# Fitting an antibody to a Dabb family protein

This site on a Dabb family protein poses a mixed chemical problem. A helix crowded with acidic and basic side chains runs into a largely nonpolar loop and a short strand. A binder must cover these surfaces while compensating polar groups for the water they lose.

Target: MIRHTVLFKWAADATDEQKQTAATEVAKLPSIVPSIRAFASGPDAGFAERNSDFAVTADFDDEAGYFAYRDDPAHREIVQRYITPIAAQRAAVQYEF

Starting antibody Fv: VH: EVQLQQSGAELVRPGASVKLSCTASGFTITDEEMHWVKQRPEQGLEWIGRIIPKFGSTRYAPKFQDKATITADTSSNTAYLQLSSLTSEDTAVYYCTRLFYPKGGDGDYWGQGTTLTVSS VL: DIQMTQTTSSLSASLGDRVTISCRASQDIDGNLNWYQQKPDGTVKLLIYYAKYLASGVPSRFSGSGSGTDYSLTISNLEQEDIATYFCQQQYLKYITFGGGTKVEIK

The predicted pose of the binder on its target:
Amino acid sequence: MIRHTVLFKWAADATDEQKQTAATEVAKLPSIVPSIRAFASGPDAGFAERNSDFAVTADFDDEAGYFAYRDDPAHREIVQRYITPIAAQRAAVQYEF
Amino acid sequence: EVQLQQSGAELVRPGASVKLSCTASGFTITDEEMHWVKQRPEQGLEWIGRIIPKFGSTRYAPKFQDKATITADTSSNTAYLQLSSLTSEDTAVYYCTRLFYPKGGDGDYWGQGTTLTVSS
Amino acid sequence: DIQMTQTTSSLSASLGDRVTISCRASQDIDGNLNWYQQKPDGTVKLLIYYAKYLASGVPSRFSGSGSGTDYSLTISNLEQEDIATYFCQQQYLKYITFGGGTKVEIK
Repeated sequence: MIRHTVLFKWAADATDEQKQTAATEVAKLPSIVPSIRAFASGPDAGFAERNSDFAVTADFDDEAGYFAYRDDPAHREIVQRYITPIAAQRAAVQYEF
Repeated sequence: EVQLQQSGAELVRPGASVKLSCTASGFTITDEEMHWVKQRPEQGLEWIGRIIPKFGSTRYAPKFQDKATITADTSSNTAYLQLSSLTSEDTAVYYCTRLFYPKGGDGDYWGQGTTLTVSS
Repeated sequence: DIQMTQTTSSLSASLGDRVTISCRASQDIDGNLNWYQQKPDGTVKLLIYYAKYLASGVPSRFSGSGSGTDYSLTISNLEQEDIATYFCQQQYLKYITFGGGTKVEIK
């Protein structure tokens, strides 16, 4: 299986409403993208100062499932509409497990 | 049918200000990103900034931070670009545009452009 | 800021030619690249989104490719209506930037 994890730091000018909307819309992805086998997302809990602000974890059967998710037009629209406007930094990893 | 109708050509003097308008039909701008783009003669496209009216959220390219003010009036479904302290470098065509959204399958939408001439 | 570079500012080609236009980002943009066509009358249209997908109503002779920092637009069979300036545009993070444009002319 493949696990995709992505972390975002929000821009300083992102509003709380924008951050909440992004979280809500991202949470729809498992019902939208068929190749997702497991999914979790949420804001940072605030345990450390240097943490990123928001995380997404998604699991796929294989590499093909990950690329189908990455390139899915509905997924791309959610990213472009709700993530891109407020994201300052992005870091990601995909690993086998 | 989506349209972005921009205000007419402007001839203004250096040092003045101008406010350009862009009225949408076929969609409501409240939840959209409304963008402004500048094109000087024989030059490329320059992104000025955008507004998301639902949040009152604006962002400007660094070059335009002190030149441009983007606003919106959701009751008239209109976005505005105000340019201040005009110089000859502000002579350009200004486009408003709504960003493309892949899921919708629709292309992008651009206004027809507004020609601004700053002349002494 | 992510800078977009189109090193070729203009090119001339014959009808029927295959034309390739290059675009380079100053950093990895993870395929978040669009291609726009601006006709001589000023009309702007999206051709390609997310590096490789055709926008609605765009002829199949247009194609996009690339990843990371290097991207290209190909016109497989140049037609008279393809006389235009072509811009790449990135939308990876909070700022949008355009390439300088590549003007395509018929020889």

All structures and binding outcomes here are computed rather than measured. Numbering is sequential along each chain and follows no antibody scheme. Binder residues are marked heavy or light, and unmarked residues are the target's. Each candidate is made from, and compared with, the best design so far, called the parent.

## The helix end and adjoining loop

Heavy D31 has a backbone hydrogen bond to R81. What does heavy D31L do to the interaction?

Result: It greatly loosens the predicted interaction, and the parent stays. No reliable bound structure emerges, so the cause is unclear.

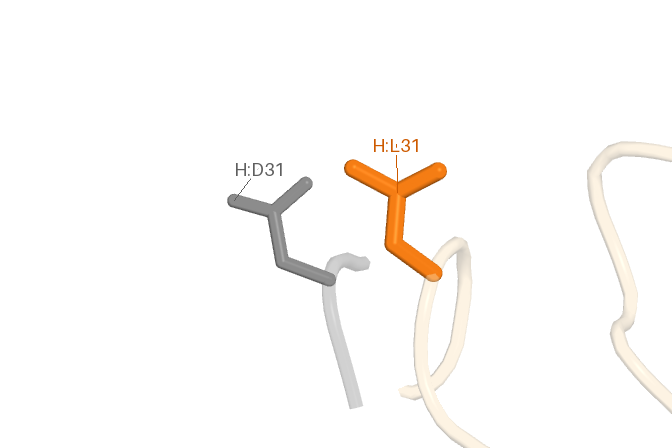
Heavy D31L has no target residue near enough to draw; close-ups show old side chains gray, new ones orange and target residues blue. These views use one predicted model apiece and draw its polar contacts as dashes; the discussion ignores those that don't recur across predictions.

Light K94 only grazes A11, T84 and A87. Does light K94A hurt or help?

Result: It helps predicted binding, and this candidate becomes the parent. Light A94 forms backbone-to-backbone hydrogen bonds with T84 and A87, while heavy I52 gains contact with P85. The smaller side chain probably lets the backbones approach.

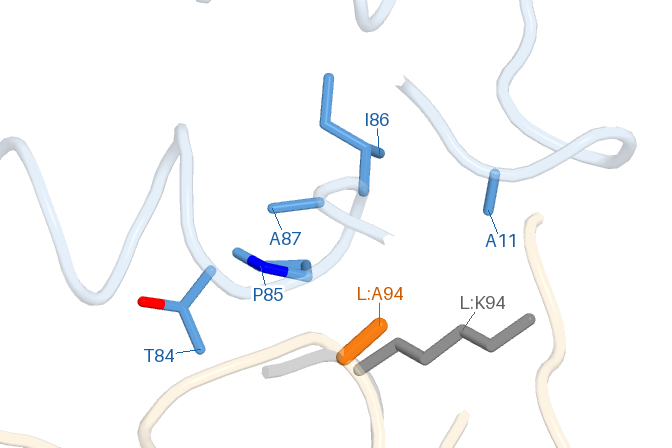
Light K94A with A11, T84, P85, I86 and A87.

Heavy S57 hydrogen-bonds to Q18, and light Y92 rests against R90. Should heavy S57L/light Y92D go into affinity maturation?

Result: No; the pair is predicted to undermine binding severely. Light D92 forms a salt bridge with R90, but heavy L57 cannot replace the bond to Q18, and heavy I52 leaves P85. The new charge pair apparently cannot offset the losses, though neither mutation is isolated.

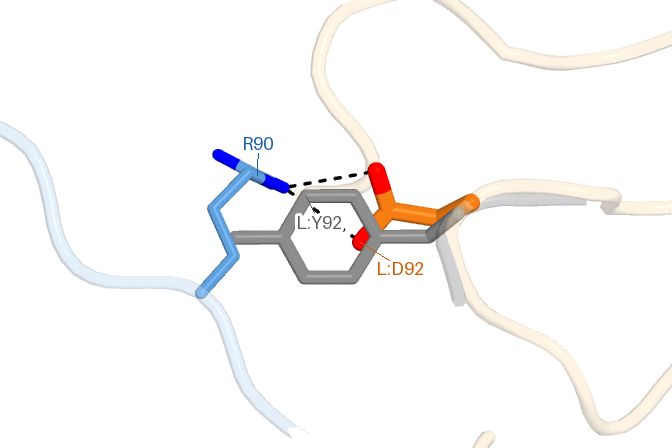
Light Y92D with R90.

## The charged helix and its flanks

Heavy G104 has no steady contact, and light Q91 lies against Q80. Would heavy G104S/light Q91N make a poorer binder?

Result: No, a better one by prediction, and both mutations enter the parent. Heavy S104 hydrogen-bonds to E77 through backbone and side chain, and light N91 hydrogen-bonds to Q80. Short polar groups seem to suit this helix, although either mutation could supply the gain.

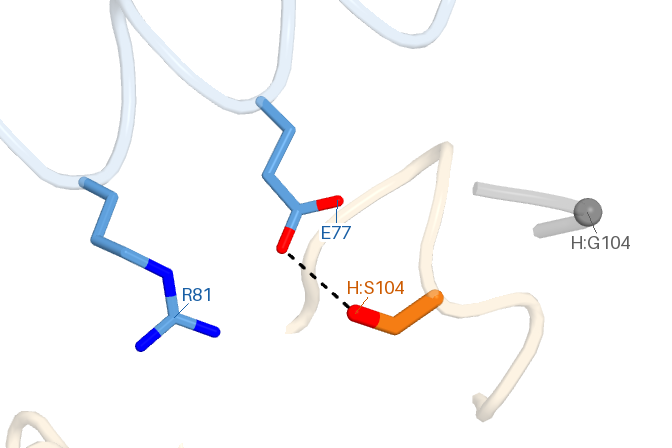
Heavy G104S with E77 and R81, the old binder overlaid on the new pose.

Heavy P102 sits against P73 and R76. Does heavy P102A leave affinity intact?

Result: No, predicted affinity drops, so proline stays. Alanine keeps R76 and adds a backbone hydrogen bond to Q80, but loses P73. Proline's ring may provide both packing surface and a stiffer loop.

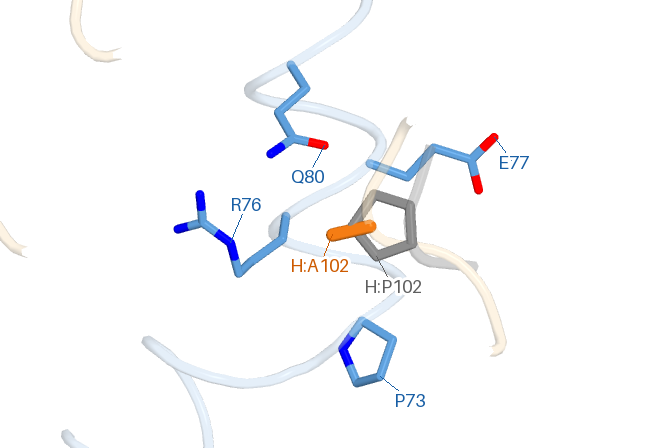
Heavy P102A with P73, R76, E77 and Q80.

Heavy F55 covers E17, Q18 and T21, while light A94 bonds to the T84 and A87 backbones. What does heavy F55Q/light A94R do to the interaction?

Result: It loosens the modelled interaction and is set aside. Light R94 gains a salt bridge to D13 but loses the A87 hydrogen bond. Heavy Q55 finds no lasting partner, and heavy R50 and heavy I52 release P85. Lost aromatic packing may contribute, but the effects cannot be separated.

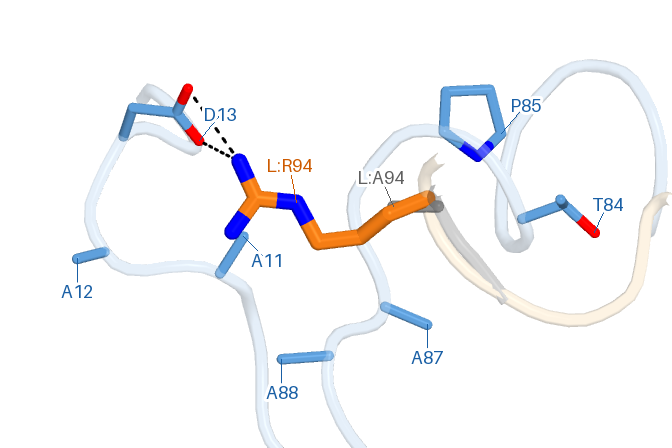
Light A94R with nearby residues including A11, D13, T84 and A87.

Heavy F55 covers E17, Q18 and T21, and heavy Y101 lies across E77, Q80 and R81. Does heavy F55I/heavy Y101N hurt or help?

Result: It hurts predicted binding badly, and the parent stands. The complex cannot be modelled with confidence. Removing both rings plausibly costs too much packing surface.

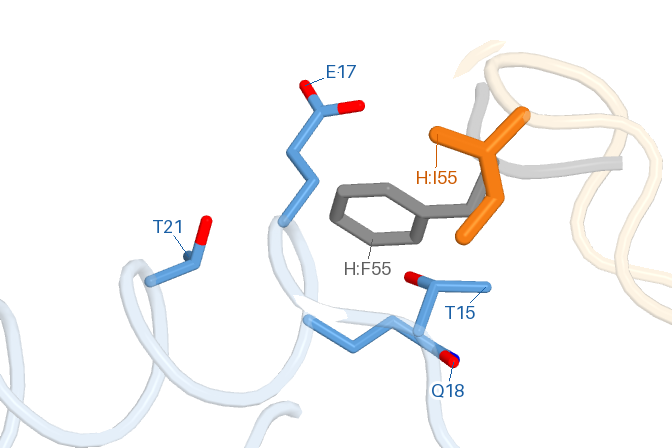
Heavy F55I overlaid on the earlier pose, with T15, E17, Q18 and T21.

Light N32 hydrogen-bonds to R76. Should light N32Y go into affinity maturation?

Result: Not as it stands; it is predicted to undermine binding. Tyrosine lies against R76, V79 and Q80, but heavy P102 loses P73 and R76, and heavy K103 loses P73. The ring may gain its contacts at the heavy loop's expense.

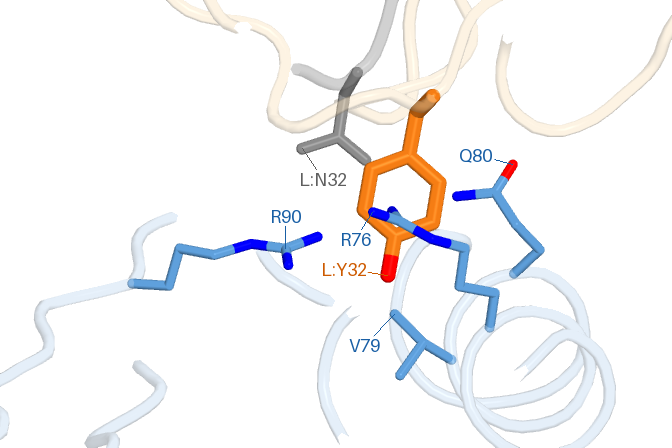
Light N32Y with R76, V79, Q80 and R90.

Heavy Y101 spans E77, Q80 and R81, and heavy S104 hydrogen-bonds to E77. Would heavy Y101D/heavy S104K make a poorer binder?

Result: Yes, a far poorer one by prediction, so neither is kept. Neither new residue holds the target, the binder shifts, and heavy D31 and heavy E32 lose R81. Lost packing and hydrogen bonds probably contribute, and E77 may repel the aspartate.

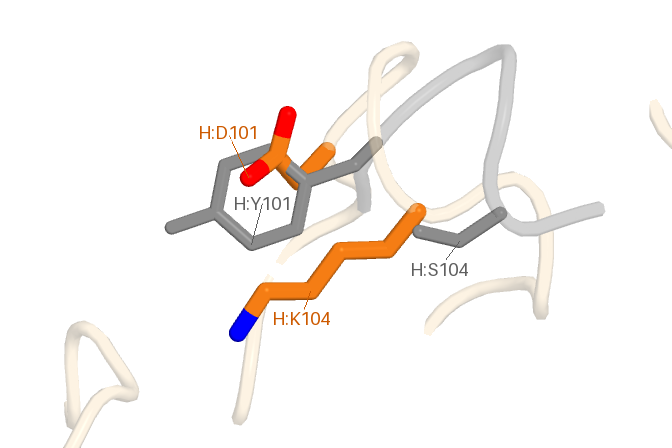
Heavy Y101D/heavy S104K, the old binder overlaid on the new pose, with no target residue near enough to draw.

Light N32 bonds to R76, while light Y95 has no stable target contact. Does light N32Y/light Y95D leave affinity intact?

Result: Predicted affinity actually increases, making this the parent. Light Y32 now meets R76, V79 and R90. Heavy F100 and light Y92 gain backbone hydrogen bonds to Q80 and R90 respectively, although light D30 loses its R90 salt bridge. Since light N32Y alone fares worse, light Y95D makes the difference in this pairing. The aspartate has no steady contact either, so its effect is presumably indirect.

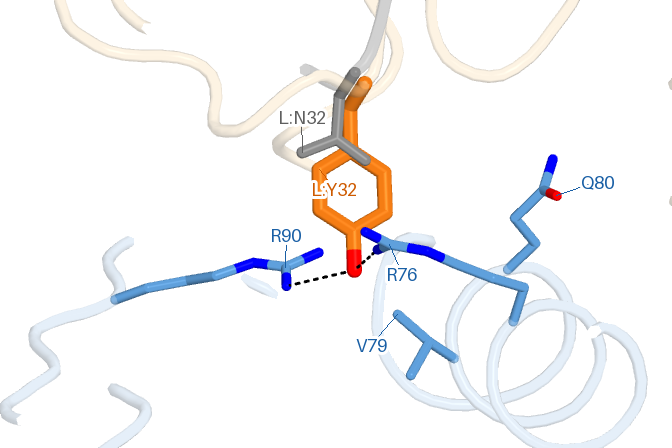
Light N32Y with R76, V79, Q80 and R90.

## The rim, loop and strand

Heavy S57 hydrogen-bonds to Q18. What does heavy S57Y do to the interaction?

Result: It sharply loosens the predicted interaction, so serine stays. Tyrosine touches Q18 without the hydrogen bond, heavy F55 loses Q18 and T21, and heavy I52 loses P85. Bulk here probably displaces the neighbours.

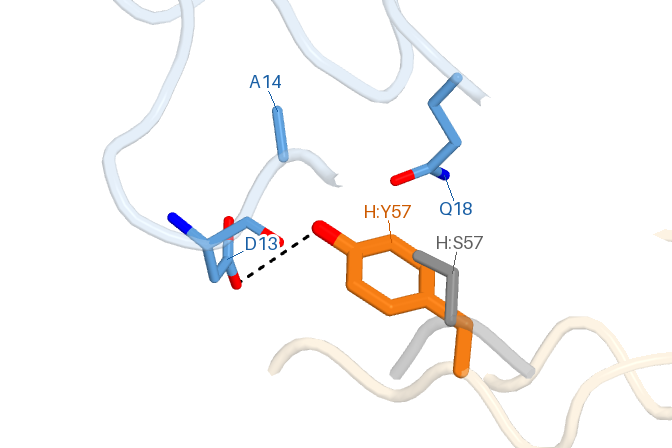
Heavy S57Y with D13, A14 and Q18.

Light K52 forms a salt bridge with D71 but lies near the positive R70. Does light K52S hurt or help?

Result: Neither; predicted binding is about the same, and the parent is retained. Serine makes no lasting contact. Losing an attraction and a repulsion together may roughly cancel out.

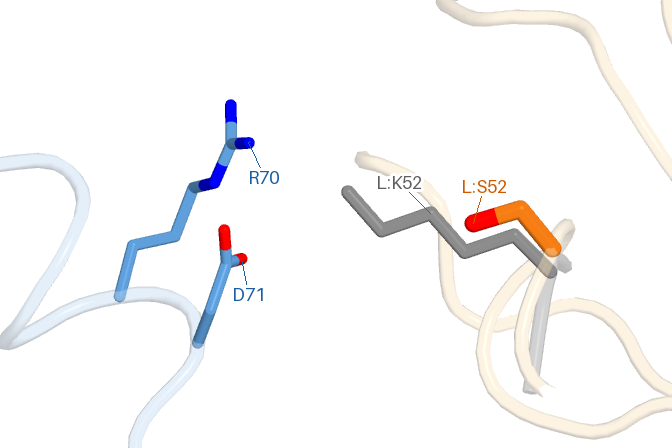
Light K52S with R70 and D71.

Heavy R50 hydrogen-bonds to the P85 backbone. Should heavy R50L go into affinity maturation?

Result: No; it is expected to weaken binding. Leucine has no steady contact, and its side chain cannot donate a hydrogen bond to the carbonyl. New light-chain contacts with R70 and D71 apparently do not compensate.

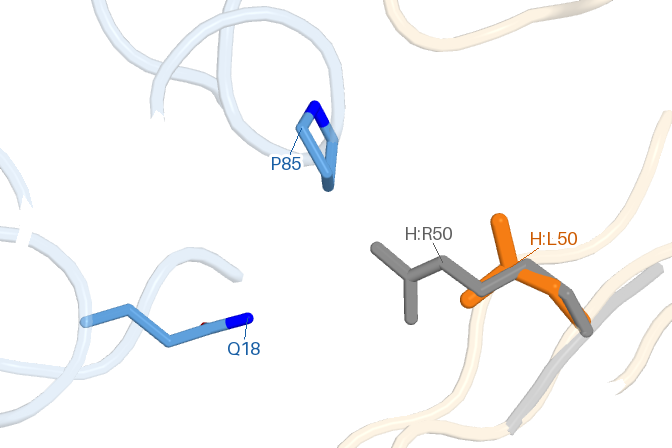
Heavy R50L with Q18 and P85.

Light Y32 meets R76, V79 and R90, and light L93 lies along A87, A88 and Q89. Would light Y32L/light L93H make a poorer binder?

Result: Yes, a much poorer one in the model, and the pair is dropped. Both replacements merely brush the target, and light A94 loses its T84 bond. Their shapes probably fit this surface less closely.

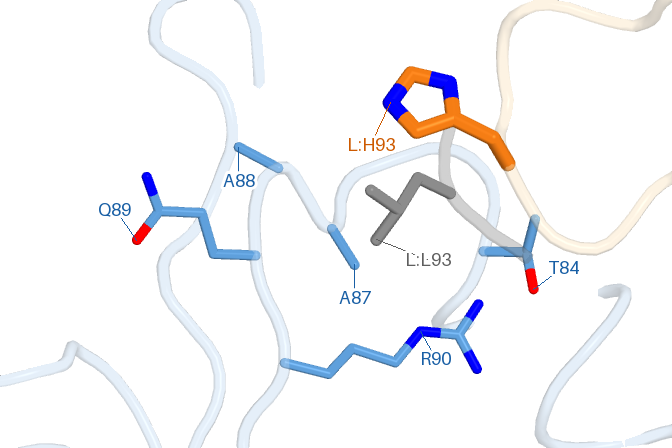
Light L93H with T84, A87, A88, Q89 and R90.

Heavy E32 forms a salt bridge with R81, and heavy S57 bonds to Q18. Does heavy E32Y/heavy S57Y leave affinity intact?

Result: No, computed affinity drops, and the parent stays. Heavy Y32 hardly reaches R81. Heavy Y57 contacts T15 and Q18 and hydrogen-bonds to E17, but heavy I52 and heavy F55 again lose packing, probably through crowding. The contacts do not clearly explain why this loss is milder than with heavy S57Y alone.

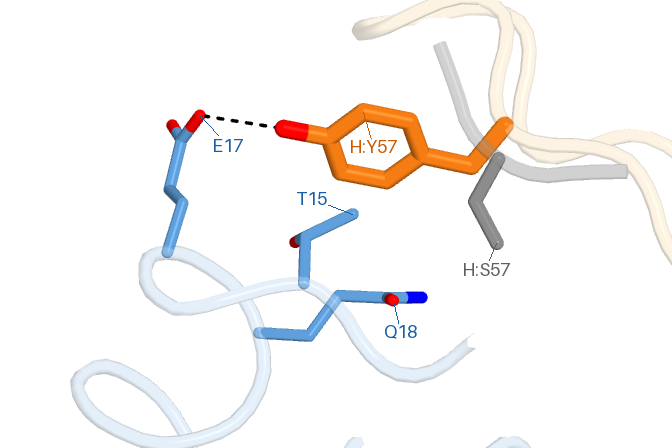
Heavy S57Y with T15, E17 and Q18.

Light Y32 rests against R76, V79 and R90. What does light Y32L alone do to the interaction?

Result: It loosens the predicted interaction, so tyrosine remains. Leucine only skims Q80 and R90, and heavy F100 and heavy S104 lose hydrogen bonds to the helix. The ring's reach seems important in this parent. The larger loss with light Y32L/light L93H suggests that histidine adds its own cost.

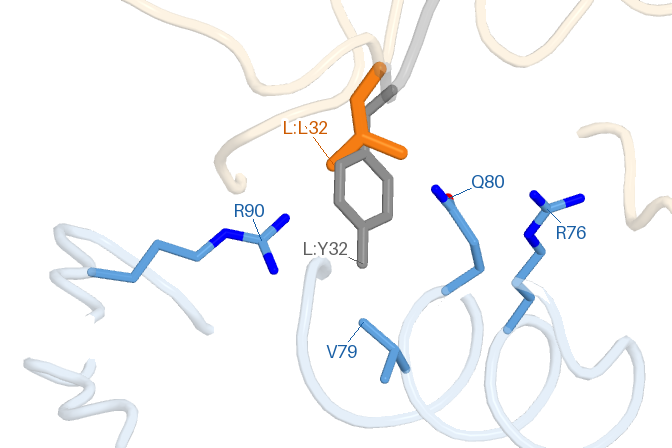
Light Y32L with R76, V79, Q80 and R90.

Heavy S57 bonds to Q18, and heavy P102 now sits against E77. Does heavy S57Y/heavy P102A hurt or help?

Result: It hurts predicted binding greatly and is not kept. Heavy Y57 hydrogen-bonds to E17, but heavy I52 and heavy F55 lose packing, and heavy A102 scarcely meets the helix. Each mutation is also unfavorable alone, so both may contribute.

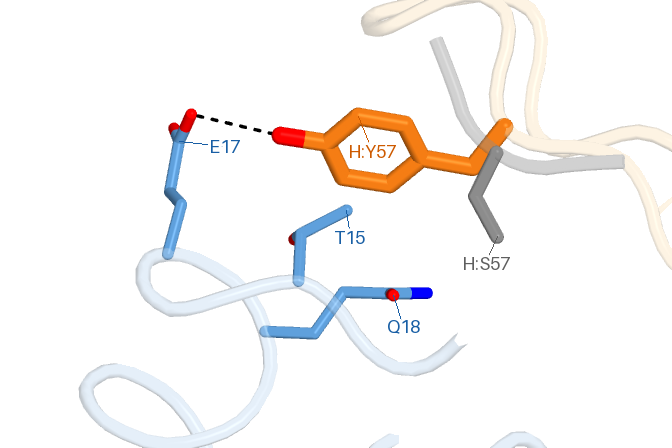
Heavy S57Y with T15, E17 and Q18.

## The whole interface

The best design carries heavy G104S and light N32Y/Q91N/K94A/Y95D. It is predicted to bind far better than the starting antibody, and its interface is modelled with confidence.

Final design: VH: EVQLQQSGAELVRPGASVKLSCTASGFTITDEEMHWVKQRPEQGLEWIGRIIPKFGSTRYAPKFQDKATITADTSSNTAYLQLSSLTSEDTAVYYCTRLFYPKSGDGDYWGQGTTLTVSS VL: DIQMTQTTSSLSASLGDRVTISCRASQDIDGYLNWYQQKPDGTVKLLIYYAKYLASGVPSRFSGSGSGTDYSLTISNLEQEDIATYFCQQNYLADITFGGGTKVEIK

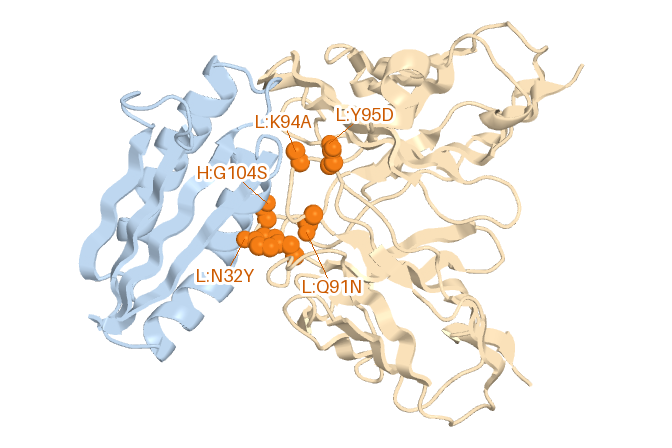
The final complex, with the target pale blue, the binder pale orange and side chains that differ from the start as orange spheres.

Along the charged helix, the predictions favor rings for packing and short polar residues for hydrogen bonds. Heavy Y101 and heavy P102 lie against it, heavy S104 bonds to E77 and R81, and acidic heavy E32 pairs with R81. Light Y32 links helix to strand, but improves on asparagine only when accompanied by light D95.

At the T84 to A87 loop, they favor close access to the backbone: a small residue at light 94, a nonpolar leucine at light 93 and a long hydrogen-bond donor at heavy 50. Near Q18, they favor aromatic heavy F55 beside small, polar heavy S57. The charge at light 52 appears dispensable.

The predictions argue against bulk at heavy 57, leucine at heavy 31, and removing rings that lie against the target. A new salt bridge or hydrogen bond is unlikely to help if neighbouring residues lose their packing to make room for it.